Helical minibinder against a Burkholderiales helix-turn-helix protein

The starting design is a 94-residue helical minibinder, and its target is a helix-turn-helix protein from Burkholderiales, possibly just one domain of it.

Target: MLLNFTITPTRLIDLAKYKSGMELQEMAQELGYDKTRITKLKNGKCALTPTEVKYYADKAGLPFEQTICELELWKNPAAAKVWGVELSAANP

Starting binder: MSELEKIAEIAEELNKEFEKAISEFKEKKEEKGVDDKKVLEIMIKALAFLYIMDSVKQSLKEGLDDEKSIKEMKENIKDIEKILKDLKKLVKKL

The predicted pose of the binder on its target:
Amino acid sequence: MLLNFTITPTRLIDLAKYKSGMELQEMAQELGYDKTRITKLKNGKCALTPTEVKYYADKAGLPFEQTICELELWKNPAAAKVWGVELSAANP
Amino acid sequence: MSELEKIAEIAEELNKEFEKAISEFKEKKEEKGVDDKKVLEIMIKALAFLYIMDSVKQSLKEGLDDEKSIKEMKENIKDIEKILKDLKKLVKKL
């Protein structure tokens, strides 16, 4: 059984900004990242590190493990589906 | 041995333990079935483990040995140790 997961890097960051009231630049400064990293993350050009996921999920009020699971599915839709299909194939 | 080599050894051991836990899950699911809610709990732990472990493996592959990178990898190892402990408990209770 597969649930419809909606978290992407862009959505997570936007939720973190909305819920915390912080600007993206402020959050990036707390993480120690530069402008180039932020632009790449917003454009979906690179995956969030687990440290970034933990930070943004905390700001967004989201559970860490479920959030990182959803990002794994975003990162590897075919591989995650095959891996999930193995669990779902044993759960027809 | 270097910090990277120490982290790599721990990561390899954790990955072996993960594979054992997943194999046990598959065997129990085939033998007696597992309800959908339990499957979901286990999948969340497994995919979280994989995401974090991939980050550690990428940093090791790139040879990132600055103080910040080492600290982040060690924190990631702590997280996957906890996730793996929870995963093992979930599979054991099946």

All structures and binding outcomes here are computational predictions, plausible estimates rather than measured results.

The binder's helix 2 makes most of the interface. Its M43, A46 and L47 rest on target W83, its I44 and K45 meet target E65, and its Y51 lies among target P50, V53, I68, L71, E72 and K75 while hydrogen bonding to the backbone of target L48. Helix 1 reaches the target's C-terminal stretch around W83, and helix 3 lies along target P50, K54 and E65. Each round makes its swaps in the binder and is compared with the incumbent, the best design so far.

Round 1. With L47->M/K68->S, binding drops, per model. The leucine at 47 touches target C69, E72, L73 and W83, and methionine keeps all but W83. The short serine at 68 loses the lysine's hydrogen bond to the backbone of target L31, and binder Y51 leaves target L71. New contacts from binder A48 to target E65 and binder E72 to target T51 apparently do not compensate. Either swap could be responsible, and the starting design stays.

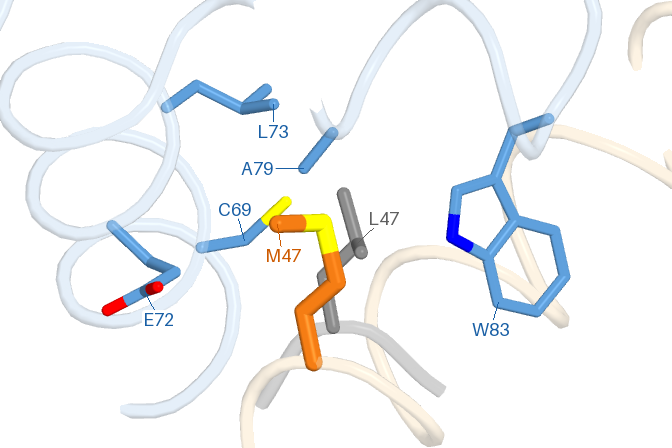
L47->M beside target C69, E72, L73, A79 and W83, with the old side chain gray, the new one orange and target residues blue. The close-ups each come from a single predicted structure, whose polar contacts are dashed; the text counts only contacts that most of the models share.

Round 2. The K29->L/S55->A change does not appreciably alter predicted binding. Leucine at 29 gives up the lysine's hydrogen bond to the backbone of target L87 and its contact with target A90, while alanine at 55 sits on target P50 as serine does. The contacts of K29 and the serine hydroxyl both look dispensable. Neither swap is kept.

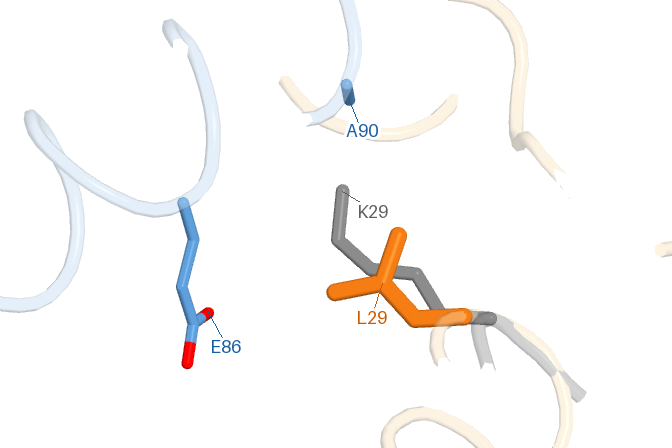
K29->L near target E86 and A90, with the old binder laid onto the new pose.

Round 3. Following K26->P/D86->N, computed affinity is roughly maintained. Proline at 26 removes a salt bridge to target E86, and asparagine at 86 removes a negative charge close to target E65. Binder L40 also reaches target M1. A lost attraction and a relieved repulsion may cancel, or both may matter little. The incumbent stands.

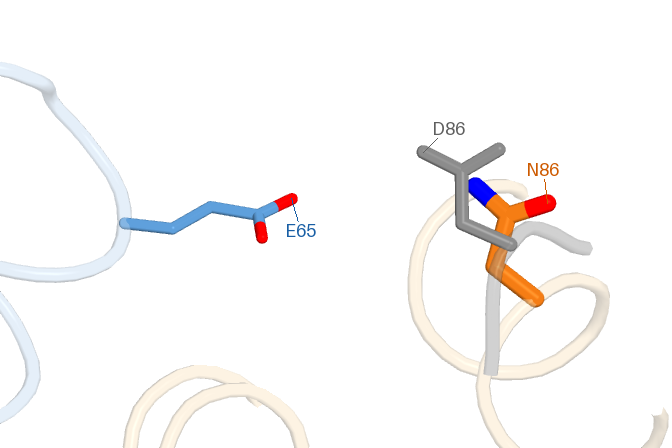
D86->N near target E65.

Round 4. Variant K45->E/A48->E shows a large loss in predicted affinity. The model finds no reliable placement for it, so only the old contacts can be read. Binder K45 forms a salt bridge with target E65, and binder A48 grazes target E65 and I68. Two new carboxylates facing that glutamate would probably be repelled, and the one at 48 may also lack room. Both are dropped.

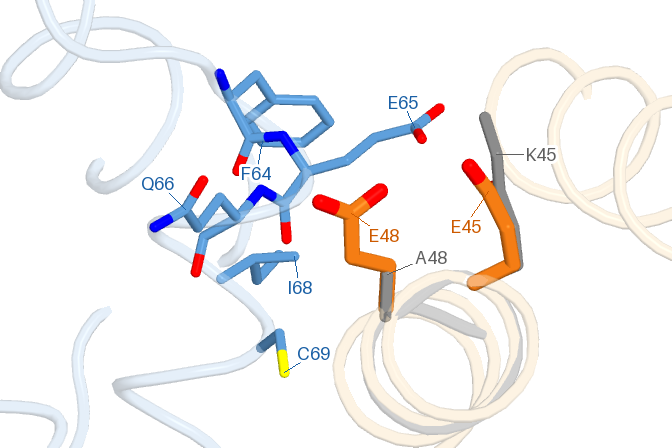
K45->E/A48->E laid onto the earlier design's pose, near target F64, E65, Q66, I68 and C69.

Round 5. The predicted outcome of I22->M/K45->Y is a loss. Methionine at 22 keeps the contact with target W83. Tyrosine at 45 still leans on target E65 but has no positive charge to pair with it. Nearby, binder A48 replaces binder I52 against target I68, binder D79 reaches target F64, and binder D86 is no longer close to target E65. The missing salt bridge is a plausible cause, though not an isolated one. The incumbent stays.

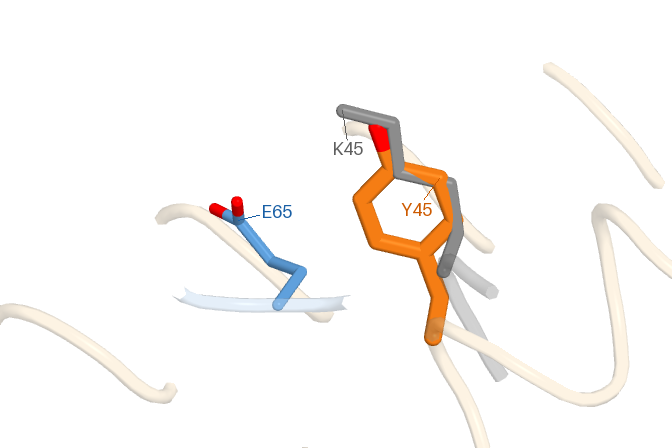
K45->Y beside target E65.

Round 6. With A48->F/I52->M, binding drops sharply, per model. The phenylalanine spreads over target F64, E65 and I68, while methionine at 52 retains only target P50, losing F64 and I68. The binder shifts, and its M43, K45 and D79 lose contacts with target F5, E65 and K54, respectively. The ring seems to gain its own contacts by displacing the rest of the interface. The pair is discarded.

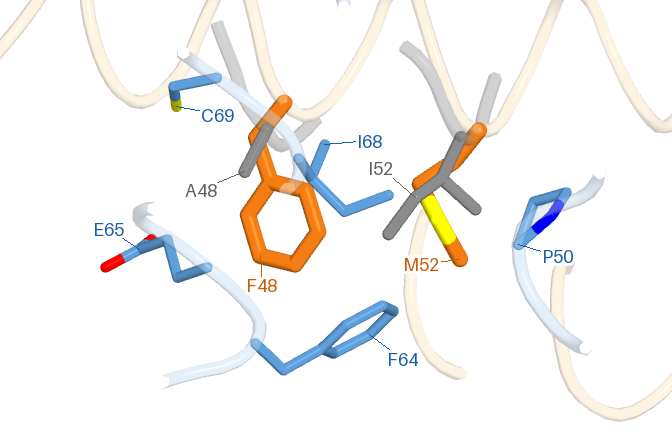
A48->F/I52->M among target P50, F64, E65, I68 and C69.

Round 7. The I42->T/L47->G change boosts predicted binding. Glycine at 47 only brushes target C69 and E72, where leucine rests on those two plus L73 and W83. Threonine at 42 touches target W83, whereas the isoleucine has no steady target contact. Binder L50 gains target E72, and binder Y51 lets go of target P50. Removing the leucine may let helix 2 settle more comfortably against the target, although the credit cannot be divided between the swaps. This variant becomes the incumbent.

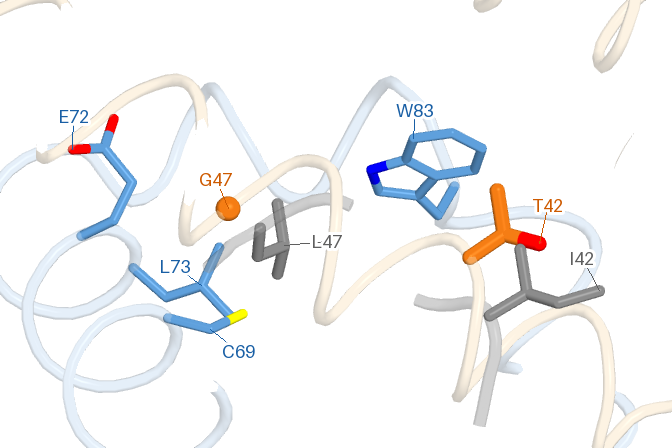
I42->T/L47->G near target C69, E72, L73 and W83.

Round 8. Following D54->T/E72->A, modelled affinity stays about level. Threonine at 54 merely grazes target K75, with which the aspartate forms a salt bridge, and alanine at 72 cannot hydrogen bond to target T51. Binder T42 also leaves target W83. None of these contacts appears essential, perhaps because water competes well for polar groups at the edge of an interface. The incumbent is retained.

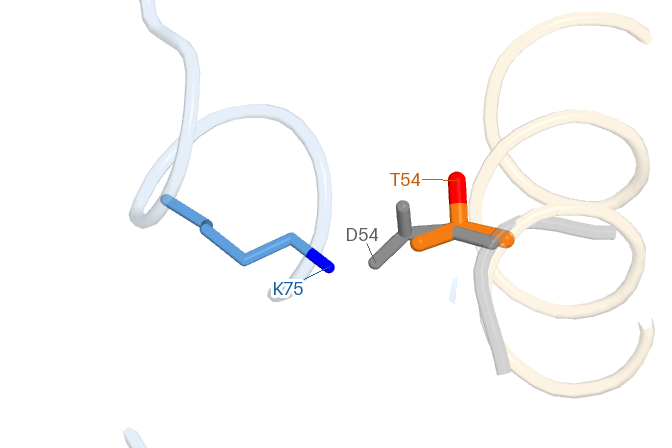
D54->T beside target K75.

Round 9. Variant D36->V/G47->A suffers a large loss in computed affinity. Valine at 36 loses a faint contact with target M1, and alanine at 47 presses against target C69 and E72, which glycine only skims. Binder Y51 gains target V53, while binder T42 loses target W83. These small changes do not explain the size of the drop. Even a methyl group at 47 may hold the helix off the target, but the swap at 36 could also contribute. Neither is kept.

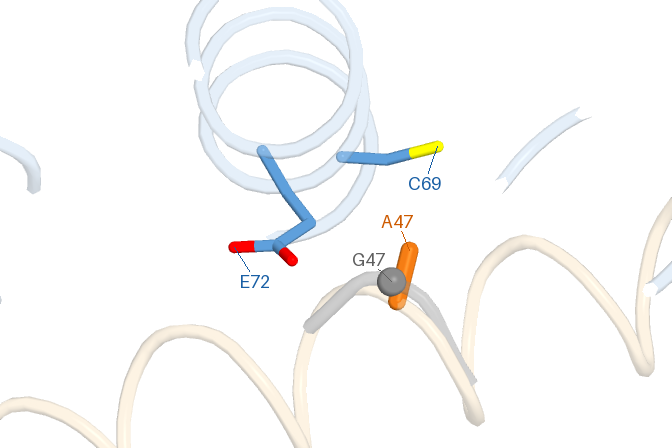
G47->A against target C69 and E72.

Round 10. For A48->P/I52->V, the predicted outcome is a heavy loss. No trustworthy complex emerges. In the incumbent, binder A48 sits on target E65 and binder I52 on target P50, F64 and I68. Proline lacks the amide hydrogen that a helix needs and probably distorts helix 2, while the shorter valine would cover less of the hydrophobic patch. The incumbent stands.

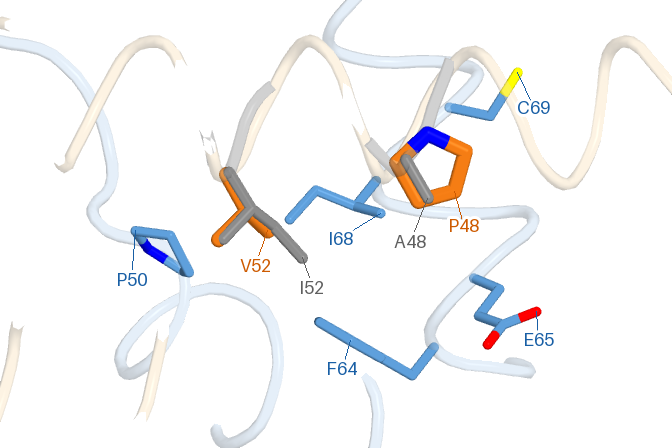
A48->P/I52->V laid onto the earlier design's pose, near target P50, F64, E65, I68 and C69.

Round 11. With A48->L/D54->N, binding falls steeply, per model. The variant cannot be placed with confidence. Asparagine would remove the salt bridge from 54 to target K75, but round 8 tolerates that loss. Suspicion therefore falls on leucine at 48, which suits a helix but is probably too bulky for alanine's spot against target E65. Both swaps are dropped.

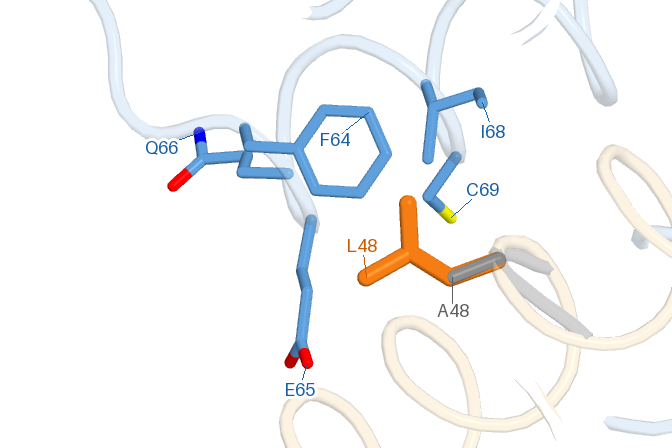
A48->L laid onto the earlier design's pose, near target F64, E65, Q66, I68 and C69.

Round 12. The I44->Y/N76->W change leaves predicted binding about where it is. Tyrosine at 44 keeps target Q66 and trades E65 for C69. Tryptophan at 76 keeps target P50, adds T49 and hydrogen bonds to T51. Both positions seem to have room for a ring, yet the added contacts bring no net benefit. The incumbent stays.

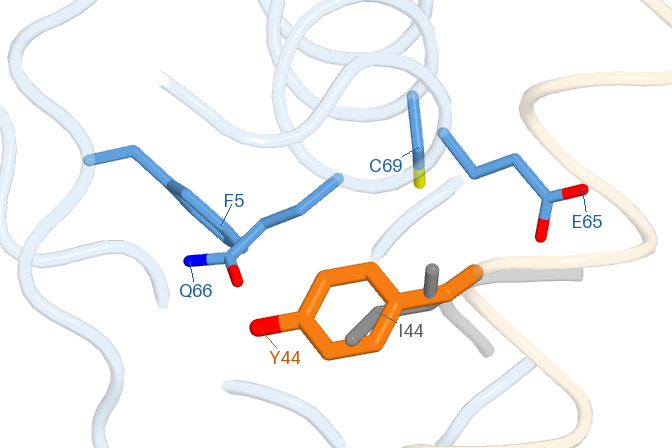
I44->Y among target F5, E65, Q66 and C69.

Round 13. Following V34->K/L50->Y, expected affinity decreases. Position 34, in a binder loop, has no steady target contact with either side chain. Tyrosine at 50 keeps target E72 and extends to W83, as binder T42 loses that tryptophan. The ring may disturb the fit around W83, or the lysine may unsettle the binder's loop. The pair is set aside.

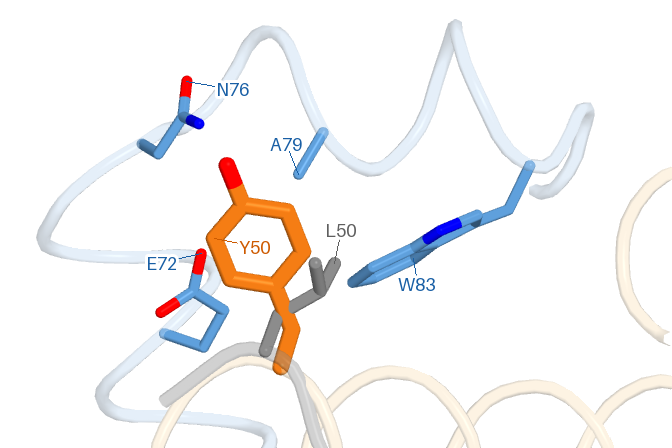
L50->Y near target E72, N76, A79 and W83.

Round 14. Variant A48->T/S55->I gives a large loss in modelled affinity. Its position on the target is left uncertain. The incumbent's A48 and S55 lie against target E65 and P50, respectively, and both replacements are larger and branch right next to the backbone. Crowding at either spot is plausible, and threonine is also a poorer helix former than alanine. Neither is carried forward.

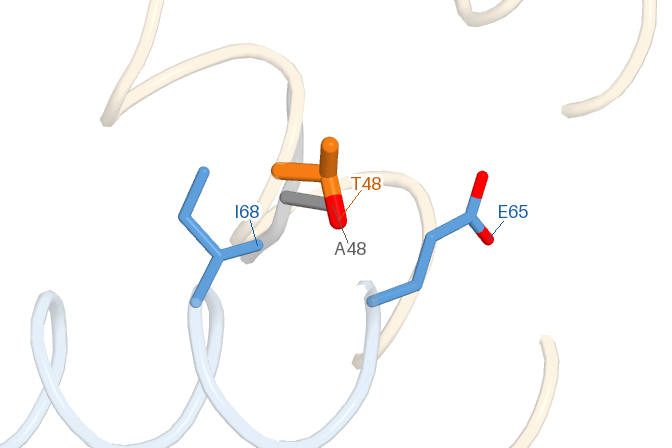
A48->T laid onto the earlier design's pose, near target E65 and I68.

Round 15. The predicted outcome of D36->W/Y51->M is a severe loss. The model settles on no dependable pose. Binder D36 only grazes target M1, whereas binder Y51 contacts target I68, L71 and E72 and hydrogen bonds to the backbone of target L48. Methionine offers neither the ring nor the hydroxyl, making it the likelier cause, although 36 is also changed in the large drop of round 9. The incumbent is retained.

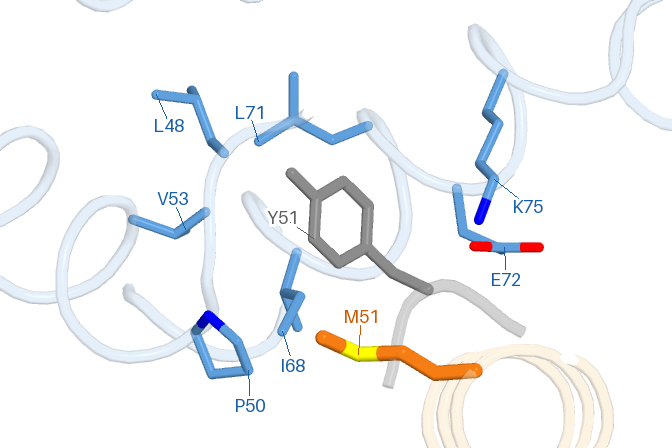
Y51->M laid onto the earlier design's pose, among target L48, P50, V53, I68, L71, E72 and K75.

Round 16. With L40->M/K45->M, binding drops, per model. Methionine at 40 adds target L3 to the existing contact with M1. Methionine at 45 loses the salt bridge and hardly reaches target E65. Together with rounds 4 and 5, this suggests that the lysine's charge matters. Both swaps are dropped.

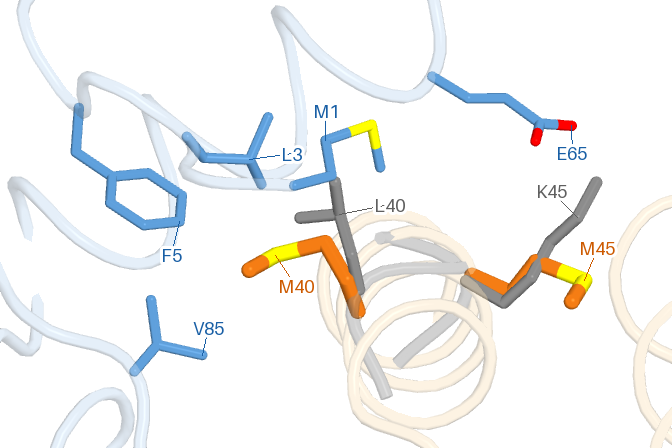
L40->M/K45->M near target M1, L3, F5, E65 and V85.

Round 17. The N15->E/K26->F change strengthens predicted binding. Position 15 has no steady target contact before or after. In the incumbent, binder K26 rests on target V82, and phenylalanine covers both V82 and W83. An aromatic ring suits this nonpolar surface better than a charged chain and is the likelier source of the gain, though glutamate at 15 may help by favoring the helix. This variant becomes the incumbent.

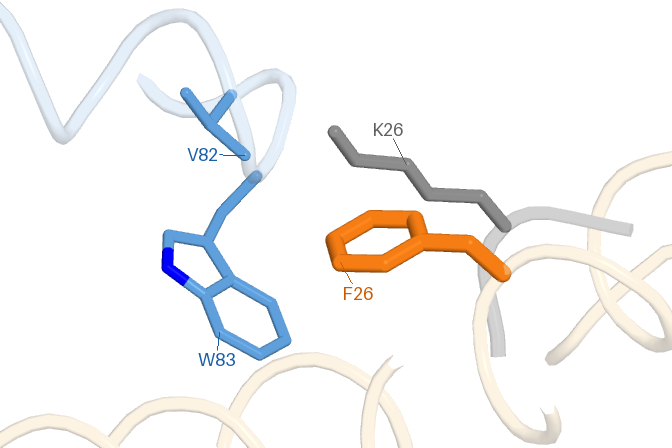
K26->F against target V82 and W83.

Round 18. Following M43->L/Y51->W, computed affinity decreases sharply. No convincing bound arrangement is found. Binder M43 reaches among target F5, L73, W83 and V85, a space that the shorter, branched leucine may fill poorly. Tryptophan at 51 is bulkier than tyrosine and lacks its hydroxyl, so it probably cannot reproduce the fit and the hydrogen bond to the backbone of target L48. Either could be decisive, and the incumbent stands.

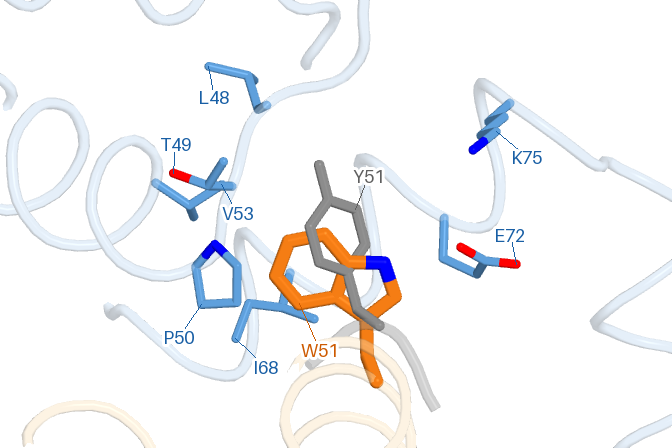
Y51->W laid onto the earlier design's pose, among target L48, T49, P50, V53, I68, E72 and K75.

Round 19. Variant A46->K/D79->E shows a large loss in predicted affinity. Lysine at 46 still touches target W83, but binder I22 and F25 lose that residue and binder F26 loses target V82, as if the long side chain pushes helix 1 aside. Glutamate at 79 keeps the salt bridge to target K54 and reaches F64, but brings its charge close to target E65. Binder V39, L50 and Y51 pick up target A90, W83 and L48, respectively, evidently without making up the difference. Neither swap is kept.

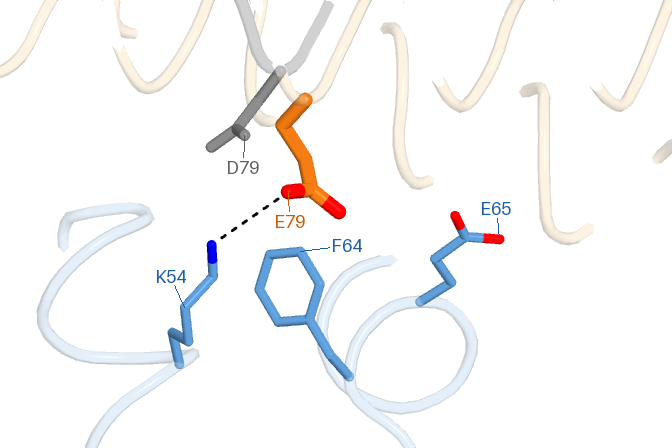
D79->E near target K54, F64 and E65.

The best design is the round 17 variant, carrying N15->E/K26->F/I42->T/L47->G. It is predicted to bind far better than the start, and its interface is modelled with confidence.

Final binder: MSELEKIAEIAEELEKEFEKAISEFFEKKEEKGVDDKKVLETMIKAGAFLYIMDSVKQSLKEGLDDEKSIKEMKENIKDIEKILKDLKKLVKKL

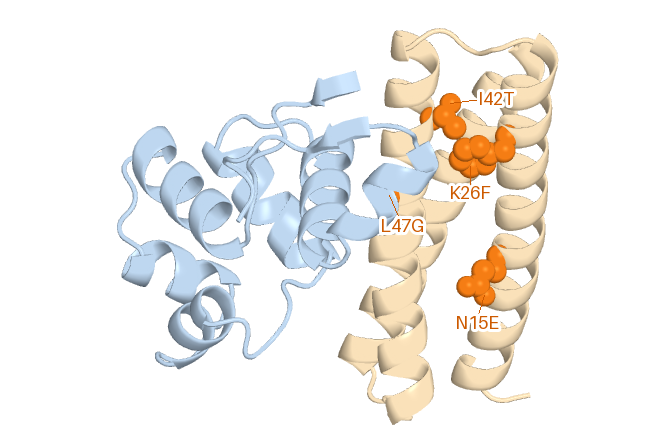
The final complex, with the target pale blue, the binder pale orange and the side chains that differ from the start as orange spheres.

Since all swaps come in pairs, what this target wants at any one position is an inference. The predictions favor a binder helix that presents very small residues to the target helix bearing E65, I68, C69 and E72: glycine at 47 and alanine at 48. Every variant replacing A48 is predicted to bind far worse, whether the substitute is charged, aromatic, aliphatic, polar or proline.

On either side, the predictions favor closely fitted larger side chains. Binder 51 appears to need tyrosine, for both its ring and its hydrogen bond to the backbone of target L48, and isoleucine at 52 covers target P50, F64 and I68. Target W83 is best surrounded by binder I22, F25, F26, T42 and M43, with a small alanine at 46. Among the charges, lysine at 45 facing target E65 has the best support, while the salt bridge from binder 54 and the hydrogen bond from binder 72 look optional. Binder 44 and 76 tolerate rings without predicted gain. The things to avoid are added bulk at binder 46 to 48, proline within helix 2, and new negative charge near target E65.